Student: The target is an anti-sigma factor antagonist from Chlorobiaceae, with this sequence: MIISENTFNNITVIALQGTLDARNAPQLKQFNSAGAAANSIVINLSEVDFLDSSGLGAIVSITRLKRSQGGDVILACMNDKVRNVFEITHVYKLFDIYDDVEAATLNAEKKQTSL

The starting design is a 72-residue minibinder: SPEWEKYIRTPEDARNFRRRVRLIARLVGLSDEEILESFRRRAPSLDLRFIVRLIIGLAEDPDVVALFEEAQ

Co-folded model of the target and the binder:
């Protein structure tokens, strides 16, 4: 799995590529995408072709950390396979989800305002 | 018998599966049976074995459990 980091609209965007499962979920959980800052981030899932419970757990783990710091994690660009995993587990109800990165970054910006 | 049972390997898996179904049902305001029906509806696009293992795995993940409990 490849993890890359960019900035769009002053928001950190983490792009994931490949399979997110038990073998590489620890890589994502240990990724320090925004340091200890209370910033909201976007995870771009457009290049994720498989996701299981370990991968879902890694995304949730990062989200709990970000929310404890006053930020959030917004998800972007799921394909149909990944969307089905989020829907059947009902995990989608825990996130804001967008079809494109720009919309997700605008939402992430709004979530950074409250302390 | 319910078709999920052949993919449940241990009594602990059975408890975890039931616990997770209950957690989801509470979150969305549906009965346990309505949640189980939703899994059946999605089985054509996802393997039923994969669905069962997915649900059990999330029940064992303390971060997932905690985030669901922190939500409404």
């Amino acid at each position: 799995m490849i993890i890359s980091e960019n900035t769009f609209n002053n928001i950190t965007v983490i792009a994931l590529q490949g399979t997110l499962d038990a073998r590489n979920a620890p890589q994502l959980k240990q990724f320090n995408s925004a340091g200890a800052a209370a910033n909201s981030i976007v995870i771009n899932l457009s290049e994720v072709d498989f996701l299981d419970s370990s991968g879902l757990g890694a995304i949730v783990s990062i989200t709990r950390l970000k929310r404890s710091q006053g930020g959030d994690v917004i998800l972007a660009c799921m394909n149909d396979k990944v969307r089905n995993v989020f829907e059947i587990t009902h995990v989608y109800k825990l996130f804001d989800i967008y079809d494109d990165v720009e919309a997700a970054t605008l939402n992430a910006e709004k979530k950074q305002t409250s302390l | 018998s319910p078709e999920w049972e052949k993919y449940i390997r241990t009594p602990e898996d059975a408890r975890n599966f039931r616990r997770r179904v209950r957690l989801i049902a509470r979150l969305v305001g549906l009965s346990d049976e309505e949640i189980l029906e939703s899994f059946r509806r999605r089985a054509p696009s996802l393997d039923l074995r994969f669905i069962v293992r997915l649900i059990i795995g999330l029940a064992e993940d303390p971060d997932v459990v905690a985030l669901f409990e922190e939500a409404q």

What does the site look like?

Tutor: Every structure and binding outcome here comes from computation, not measurement. The target offers a mostly helical, nonpolar surface formed by Leu56, Val60, Val85, Ile88, Val91 and Leu94, with Phe50, Thr89 and His90 in adjoining loops. Its Arg64, Asn84 and Glu87 provide polar partners. The binder covers this surface with helices 2 to 5. Each candidate makes substitutions in the best binder so far, the parent sequence.

Student: What happens with F39N and F50N?

Tutor: They are predicted to diminish binding sharply. In the parent sequence, Phe39 rests on the target's Ile88, and binder Phe50 meets the target's Phe50, Asp52 and Val85. Small, polar asparagines probably cannot replace that packing, though the candidate has no reliable bound structure to inspect.

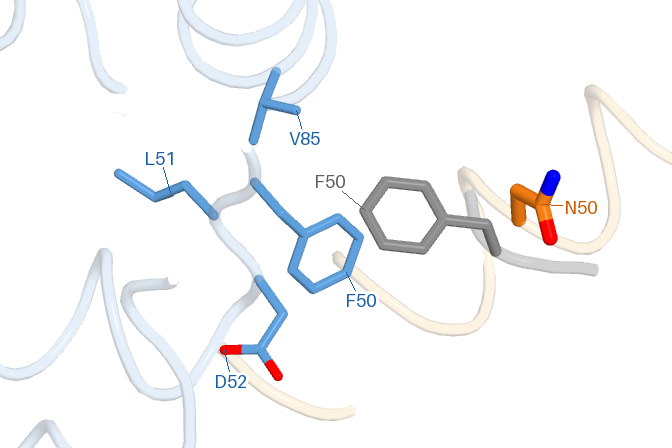
F50N near target Phe50, Leu51, Asp52 and Val85, with the old side chain gray, the new one orange and target residues blue. In every panel, a dashed line is a polar contact in that particular model; the text counts only contacts that most of the models share.

Student: And F50A with A71G?

Tutor: This pair is predicted to be harmful. Ala50 keeps none of the ring's contacts, while position 71 only grazes target Leu94 either way. The missing ring is the likelier cause, although glycine may also loosen helix 5.

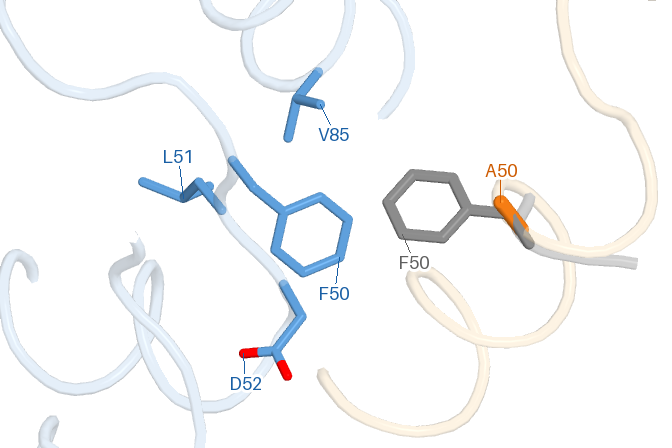
F50A beside target Phe50, Leu51, Asp52 and Val85.

Student: What about L46T and L67F?

Tutor: They are predicted to boost binding, and both enter the parent sequence. Thr46 stays against target Ile88 and adds a hydrogen bond to Asn84. Phe67 keeps leucine's contacts with target Val60, Arg64 and Leu94, and also reaches Thr63, Arg67 and Phe95. Either substitution could account for the gain.

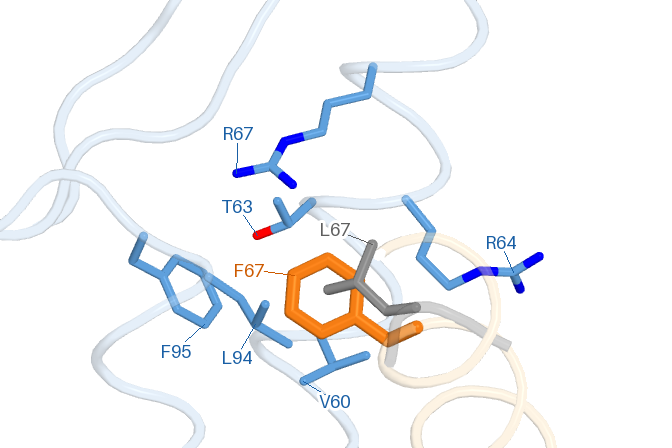
L67F among target Val60, Thr63, Arg64, Arg67, Leu94 and Phe95.

Student: How do I55M and L58W fare in helix 4?

Tutor: Binding is predicted to diminish. Met55 settles on target Thr89, and Trp58 adds target Val91 to leucine's contacts, but binder Leu54 leaves target Ile88 and binder Thr46 loses its hydrogen bond. The added bulk may displace its neighbours.

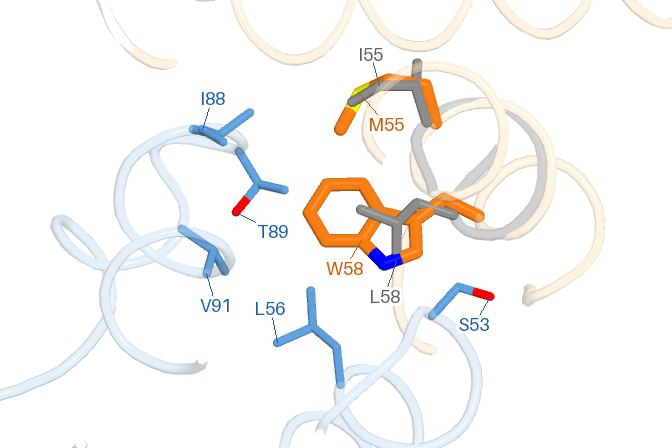
L58W and I55M with target Ser53, Leu56, Ile88, Thr89 and Val91.

Student: Suppose a candidate combines I24V, F39L, L54K and L58Y?

Tutor: That is predicted to be very harmful, and no dependable placement emerges. Leu54 normally lies against target Asp52, Ser53, Val85, Ile88 and Thr89. Burying lysine's charge there could be costly, but the other substitutions may share the blame.

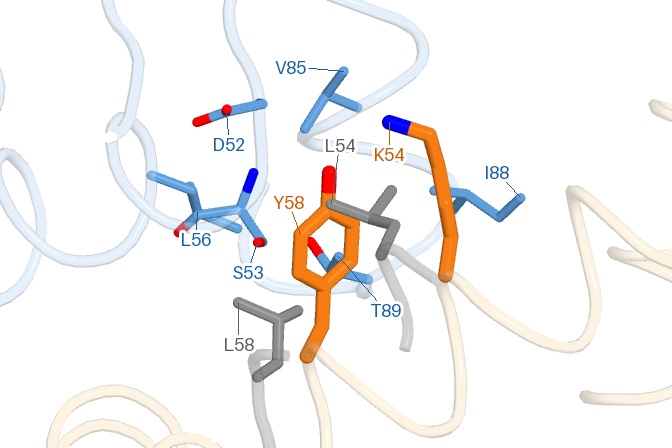
L58Y and L54K with target Asp52, Ser53, Leu56, Val85, Ile88 and Thr89.

Student: What do F39E and F68I do?

Tutor: They are predicted to diminish binding greatly. Glu39 loses the contact with target Ile88, a poor partner for a charge. Ile68 merely brushes target Leu94, whereas phenylalanine covers both it and Val91.

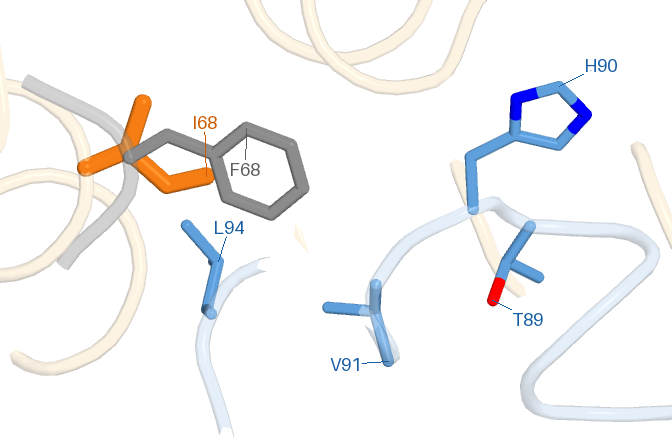
F68I near target Thr89, His90, Val91 and Leu94.

Student: And N16R with the reversal F67L?

Tutor: These are predicted to be harmless but no improvement, so the parent sequence stands. Position 16 has no lasting target contact in either form. Leu67 gives up target Thr63, Arg67 and Phe95, suggesting that the ring's extra reach is not essential here.

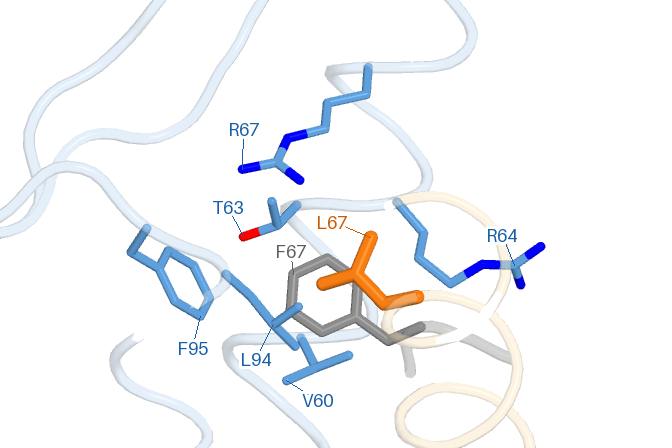
F67L among target Val60, Thr63, Arg64, Arg67, Leu94 and Phe95.

Student: What comes of V28A, F39M, R42M and F68Y?

Tutor: Together they are predicted to be helpful, and all are carried forward. Tyr68 still covers target Val91 and Leu94, while its hydroxyl allows hydrogen bonding to target Thr89, including the backbone. Met39 and Met42 both lie on target Ile88, although Arg42's salt bridge to target Glu87 and hydrogen bond to Asn84 are gone. Ala28 withdraws from target His90 and Lys93. Tyrosine is an appealing explanation, but this candidate does not isolate it.

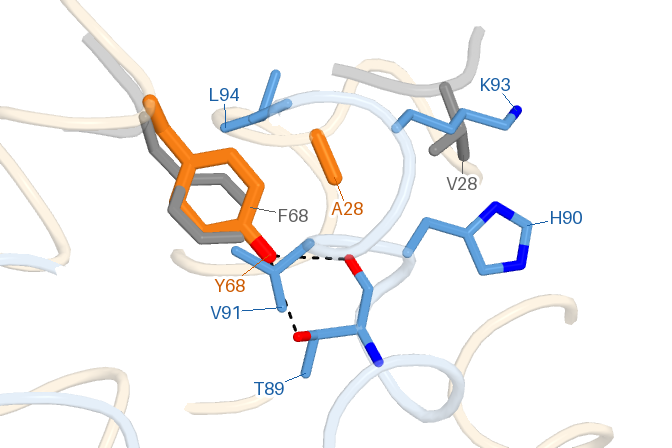
F68Y and V28A with target Thr89, His90, Val91, Lys93 and Leu94.

Student: How about L54K and D63N?

Tutor: Binding is predicted to diminish steeply, with no trustworthy model of the complex. Lysine puts a charge where Leu54 meets target Val85 and Ile88. Asparagine removes the charge that Asp63 pairs with target Arg64. Both could hurt.

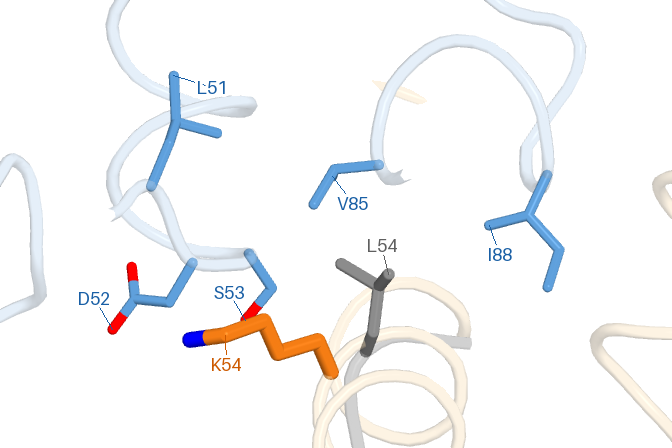
L54K near target Leu51, Asp52, Ser53, Val85 and Ile88.

Student: What is the effect of I51V and Y68I?

Tutor: The pair is predicted to be very harmful. Val51 sits more firmly on target Ile88, but Ile68 loses tyrosine's hydrogen bonds to target Thr89 and its packing against Val91 and Leu94. As before, isoleucine seems too short for this position.

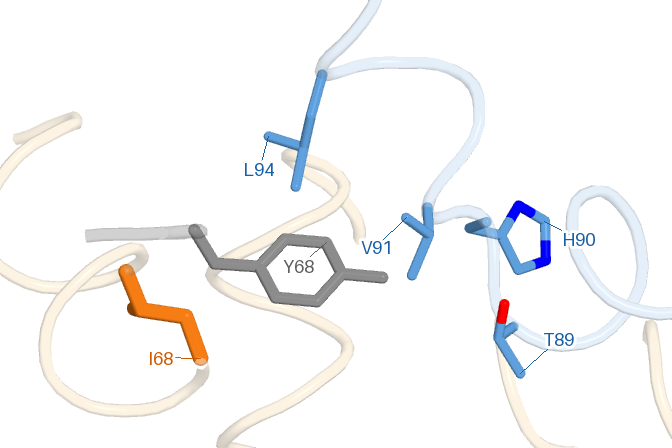
Y68I near target Thr89, His90, Val91 and Leu94.

Student: What if F67L and Y68F restore both starting residues?

Tutor: That is predicted to diminish binding. Leu67 loses target Val91 and Phe95, while Phe68 keeps its packing but cannot hydrogen-bond to target Thr89. Since F67L is tolerated in an earlier candidate, the missing hydroxyl is the stronger suspect.

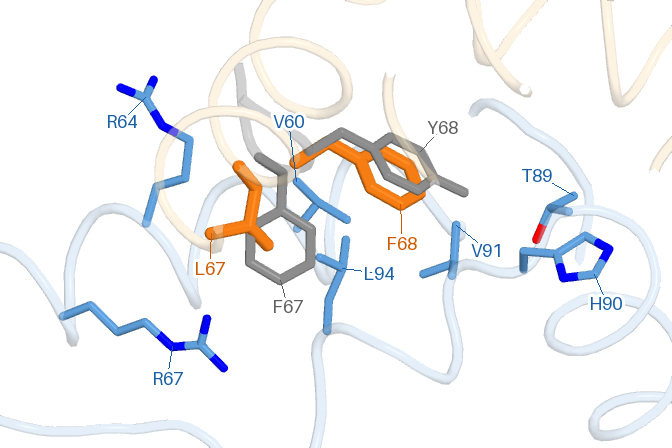
F67L and Y68F with target Val60, Arg64, Arg67, Thr89, His90, Val91 and Leu94.

Student: And M42V with E70D?

Tutor: They are predicted to be neutral, and neither is kept. Val42 still touches target Asn84 and Ile88, and Asp70 preserves the salt bridge with target Arg64. The shorter side chains apparently do the same jobs.

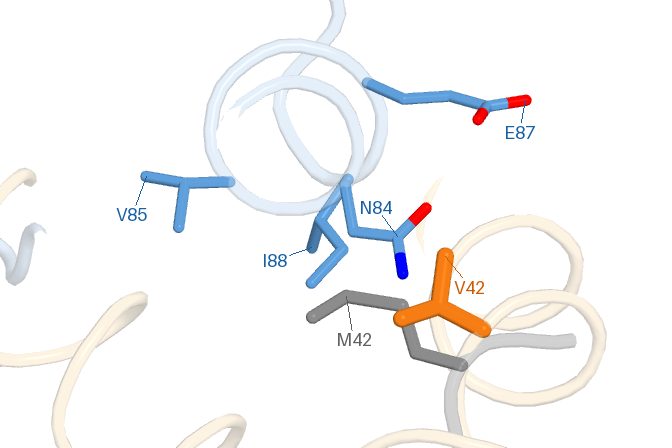
M42V beside target Asn84, Val85, Glu87 and Ile88.

Student: How does a candidate with L30T, I55V, V64L and A66V do?

Tutor: It is predicted to diminish binding severely. Val66 gains contact with target Arg64, but positions 30, 55 and 64 loosen their hold on target His90, Ile88 and Val60, respectively. Binder Tyr68 also loses a hydrogen bond to target Thr89. Several small disruptions may be adding up.

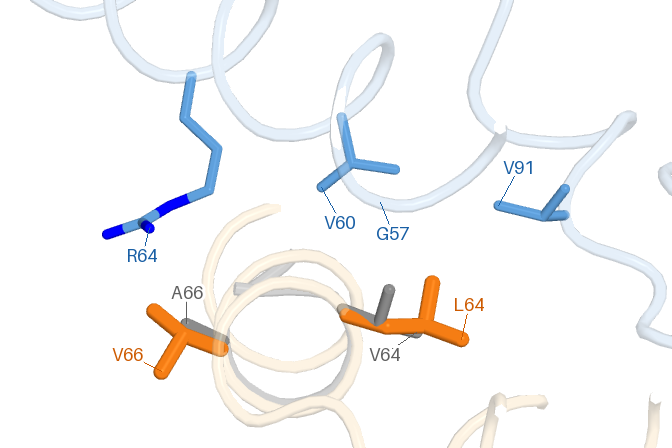
V64L and A66V with target Gly57, Val60, Arg64 and Val91.

Student: What about L30F and S38I?

Tutor: These are predicted to be strongly harmful. Phe30 stays on target His90, but Ile38 loses serine's contact with target Ile88, and binder Met42 comes away from target Asn84 and Ile88. The larger side chains may shift helix 3.

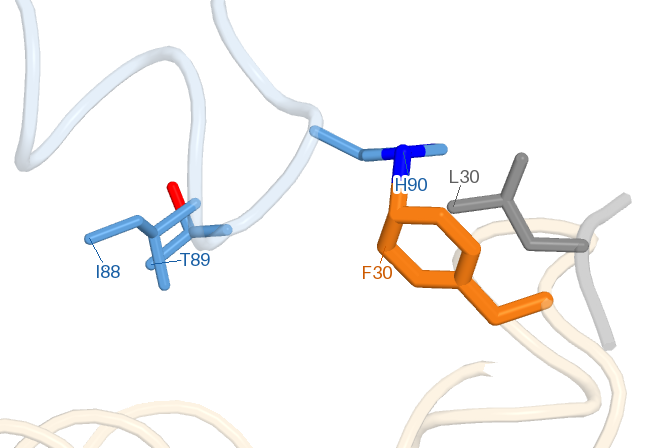
L30F near target Ile88, Thr89 and His90.

Student: And L36Y with S38E?

Tutor: They are predicted to boost binding, and this candidate becomes the parent sequence. Glu38 keeps the contact with target Ile88 and reaches His90, packing against it and forming a hydrogen bond. A carboxylate suits that polar ring. Position 36 stays clear of the target, though tyrosine could contribute indirectly.

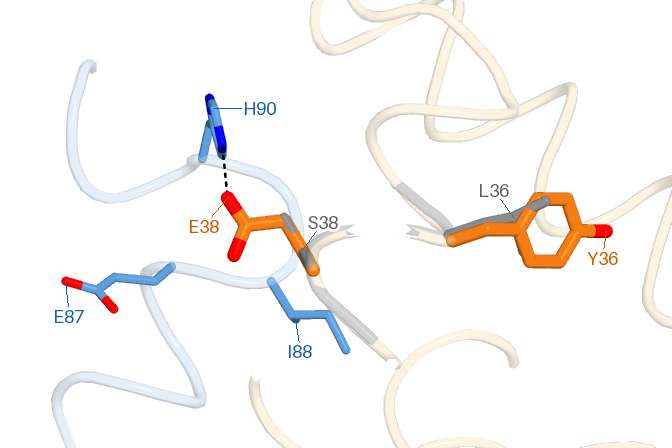
S38E and L36Y with target Glu87, Ile88 and His90.

Student: What follows from G57A and D63Y?

Tutor: Binding is predicted to diminish greatly. Position 57 only skims target Ser53 before and after. Tyr63 gives up aspartate's contact with target Ser61 and its salt bridge to Arg64, again suggesting that a negative charge belongs here.

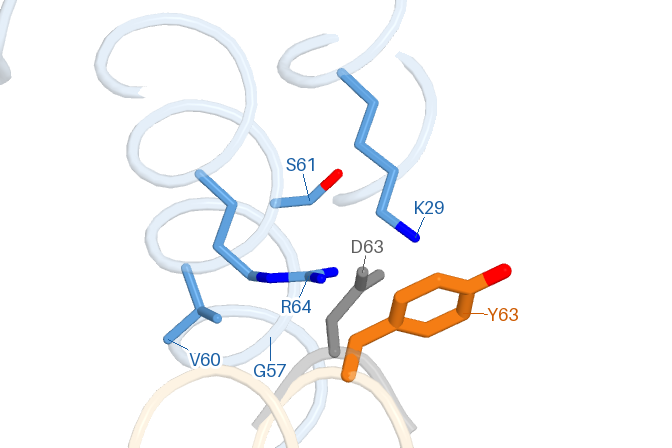
D63Y near target Lys29, Gly57, Val60, Ser61 and Arg64.

Student: How do A28L and L30M compare with the parent sequence?

Tutor: They are predicted to be very harmful. Leu28 gains contact with target His90 and Met30 retains it, but binder Ile24 and Ile35 leave target Thr89, and binder Glu38 leaves target Ile88. Crowding around the histidine is a plausible cause.

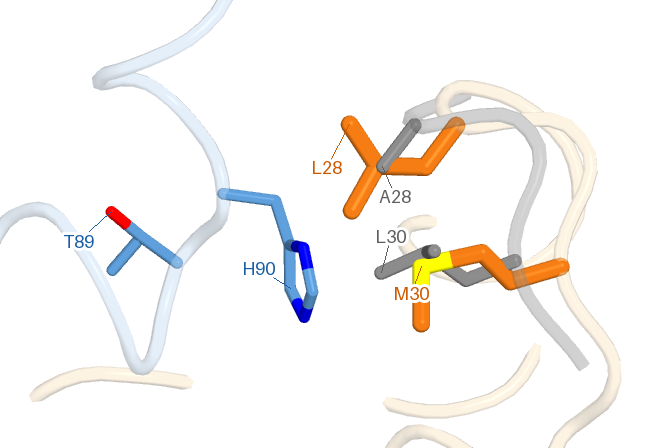
L30M and A28L beside target Thr89 and His90.

Student: What about Y36E and M42R?

Tutor: This pair is predicted to diminish binding sharply. Arg42 recovers its salt bridge to target Glu87 and hydrogen bond to Asn84, yet binder Glu38 loses its hydrogen bond to target His90, and binder Ile24 and Ile35 leave target Thr89. Glu36, like tyrosine, has no stable target contact. The contacts do not settle which substitution is responsible.

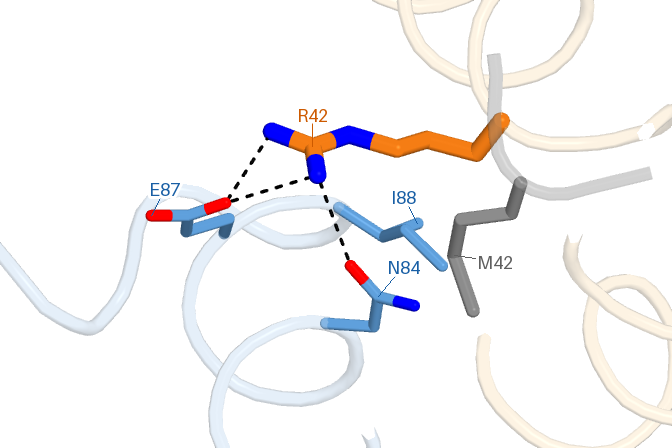
M42R beside target Asn84, Glu87 and Ile88.

Student: Which design is best overall?

Tutor: The one carrying V28A, L36Y, S38E, F39M, R42M, L46T, L67F and F68Y. It is predicted to bind far better than the start, with a confidently modelled interface. Its sequence is: SPEWEKYIRTPEDARNFRRRVRLIARLAGLSDEEIYEEMRRMAPSTDLRFIVRLIIGLAEDPDVVAFYEEAQ

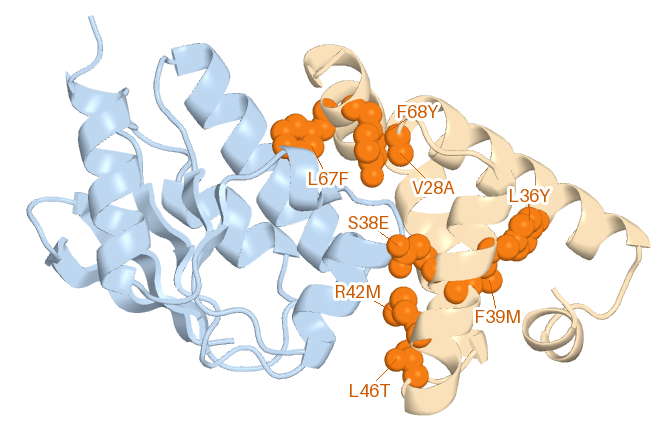
The final complex, with the target pale blue, the binder pale orange and side chains that differ from the start as orange spheres.

Student: So what does this target want from a binder?

Tutor: The predictions favor a fitted nonpolar centre with polar partners around it, although substitutions come in groups, so individual roles are inferred. Binder Phe50 supplies a ring for target Phe50 and Val85. Binder Met39, Met42, Leu54 and Ile55 surround target Ile88, and binder Leu58 covers target Ser53 and Leu56. Position 67 takes phenylalanine or perhaps leucine against target Val60 and Leu94. Position 68 favors tyrosine, which combines packing with hydrogen bonds to target Thr89.

At the edges, the predictions favor acidic residues at binder positions 63 and 70 for target Arg64, and glutamate at 38 for target His90. Binder Arg41 pairs with target Glu87 and Asn84.

They argue against small or polar residues at 50, asparagine or glutamate at 39, lysine at 54, isoleucine at 68 and losing the charge at 63. They also discourage extra bulk around 28, 30 and 58, where a new contact can come at the expense of existing ones.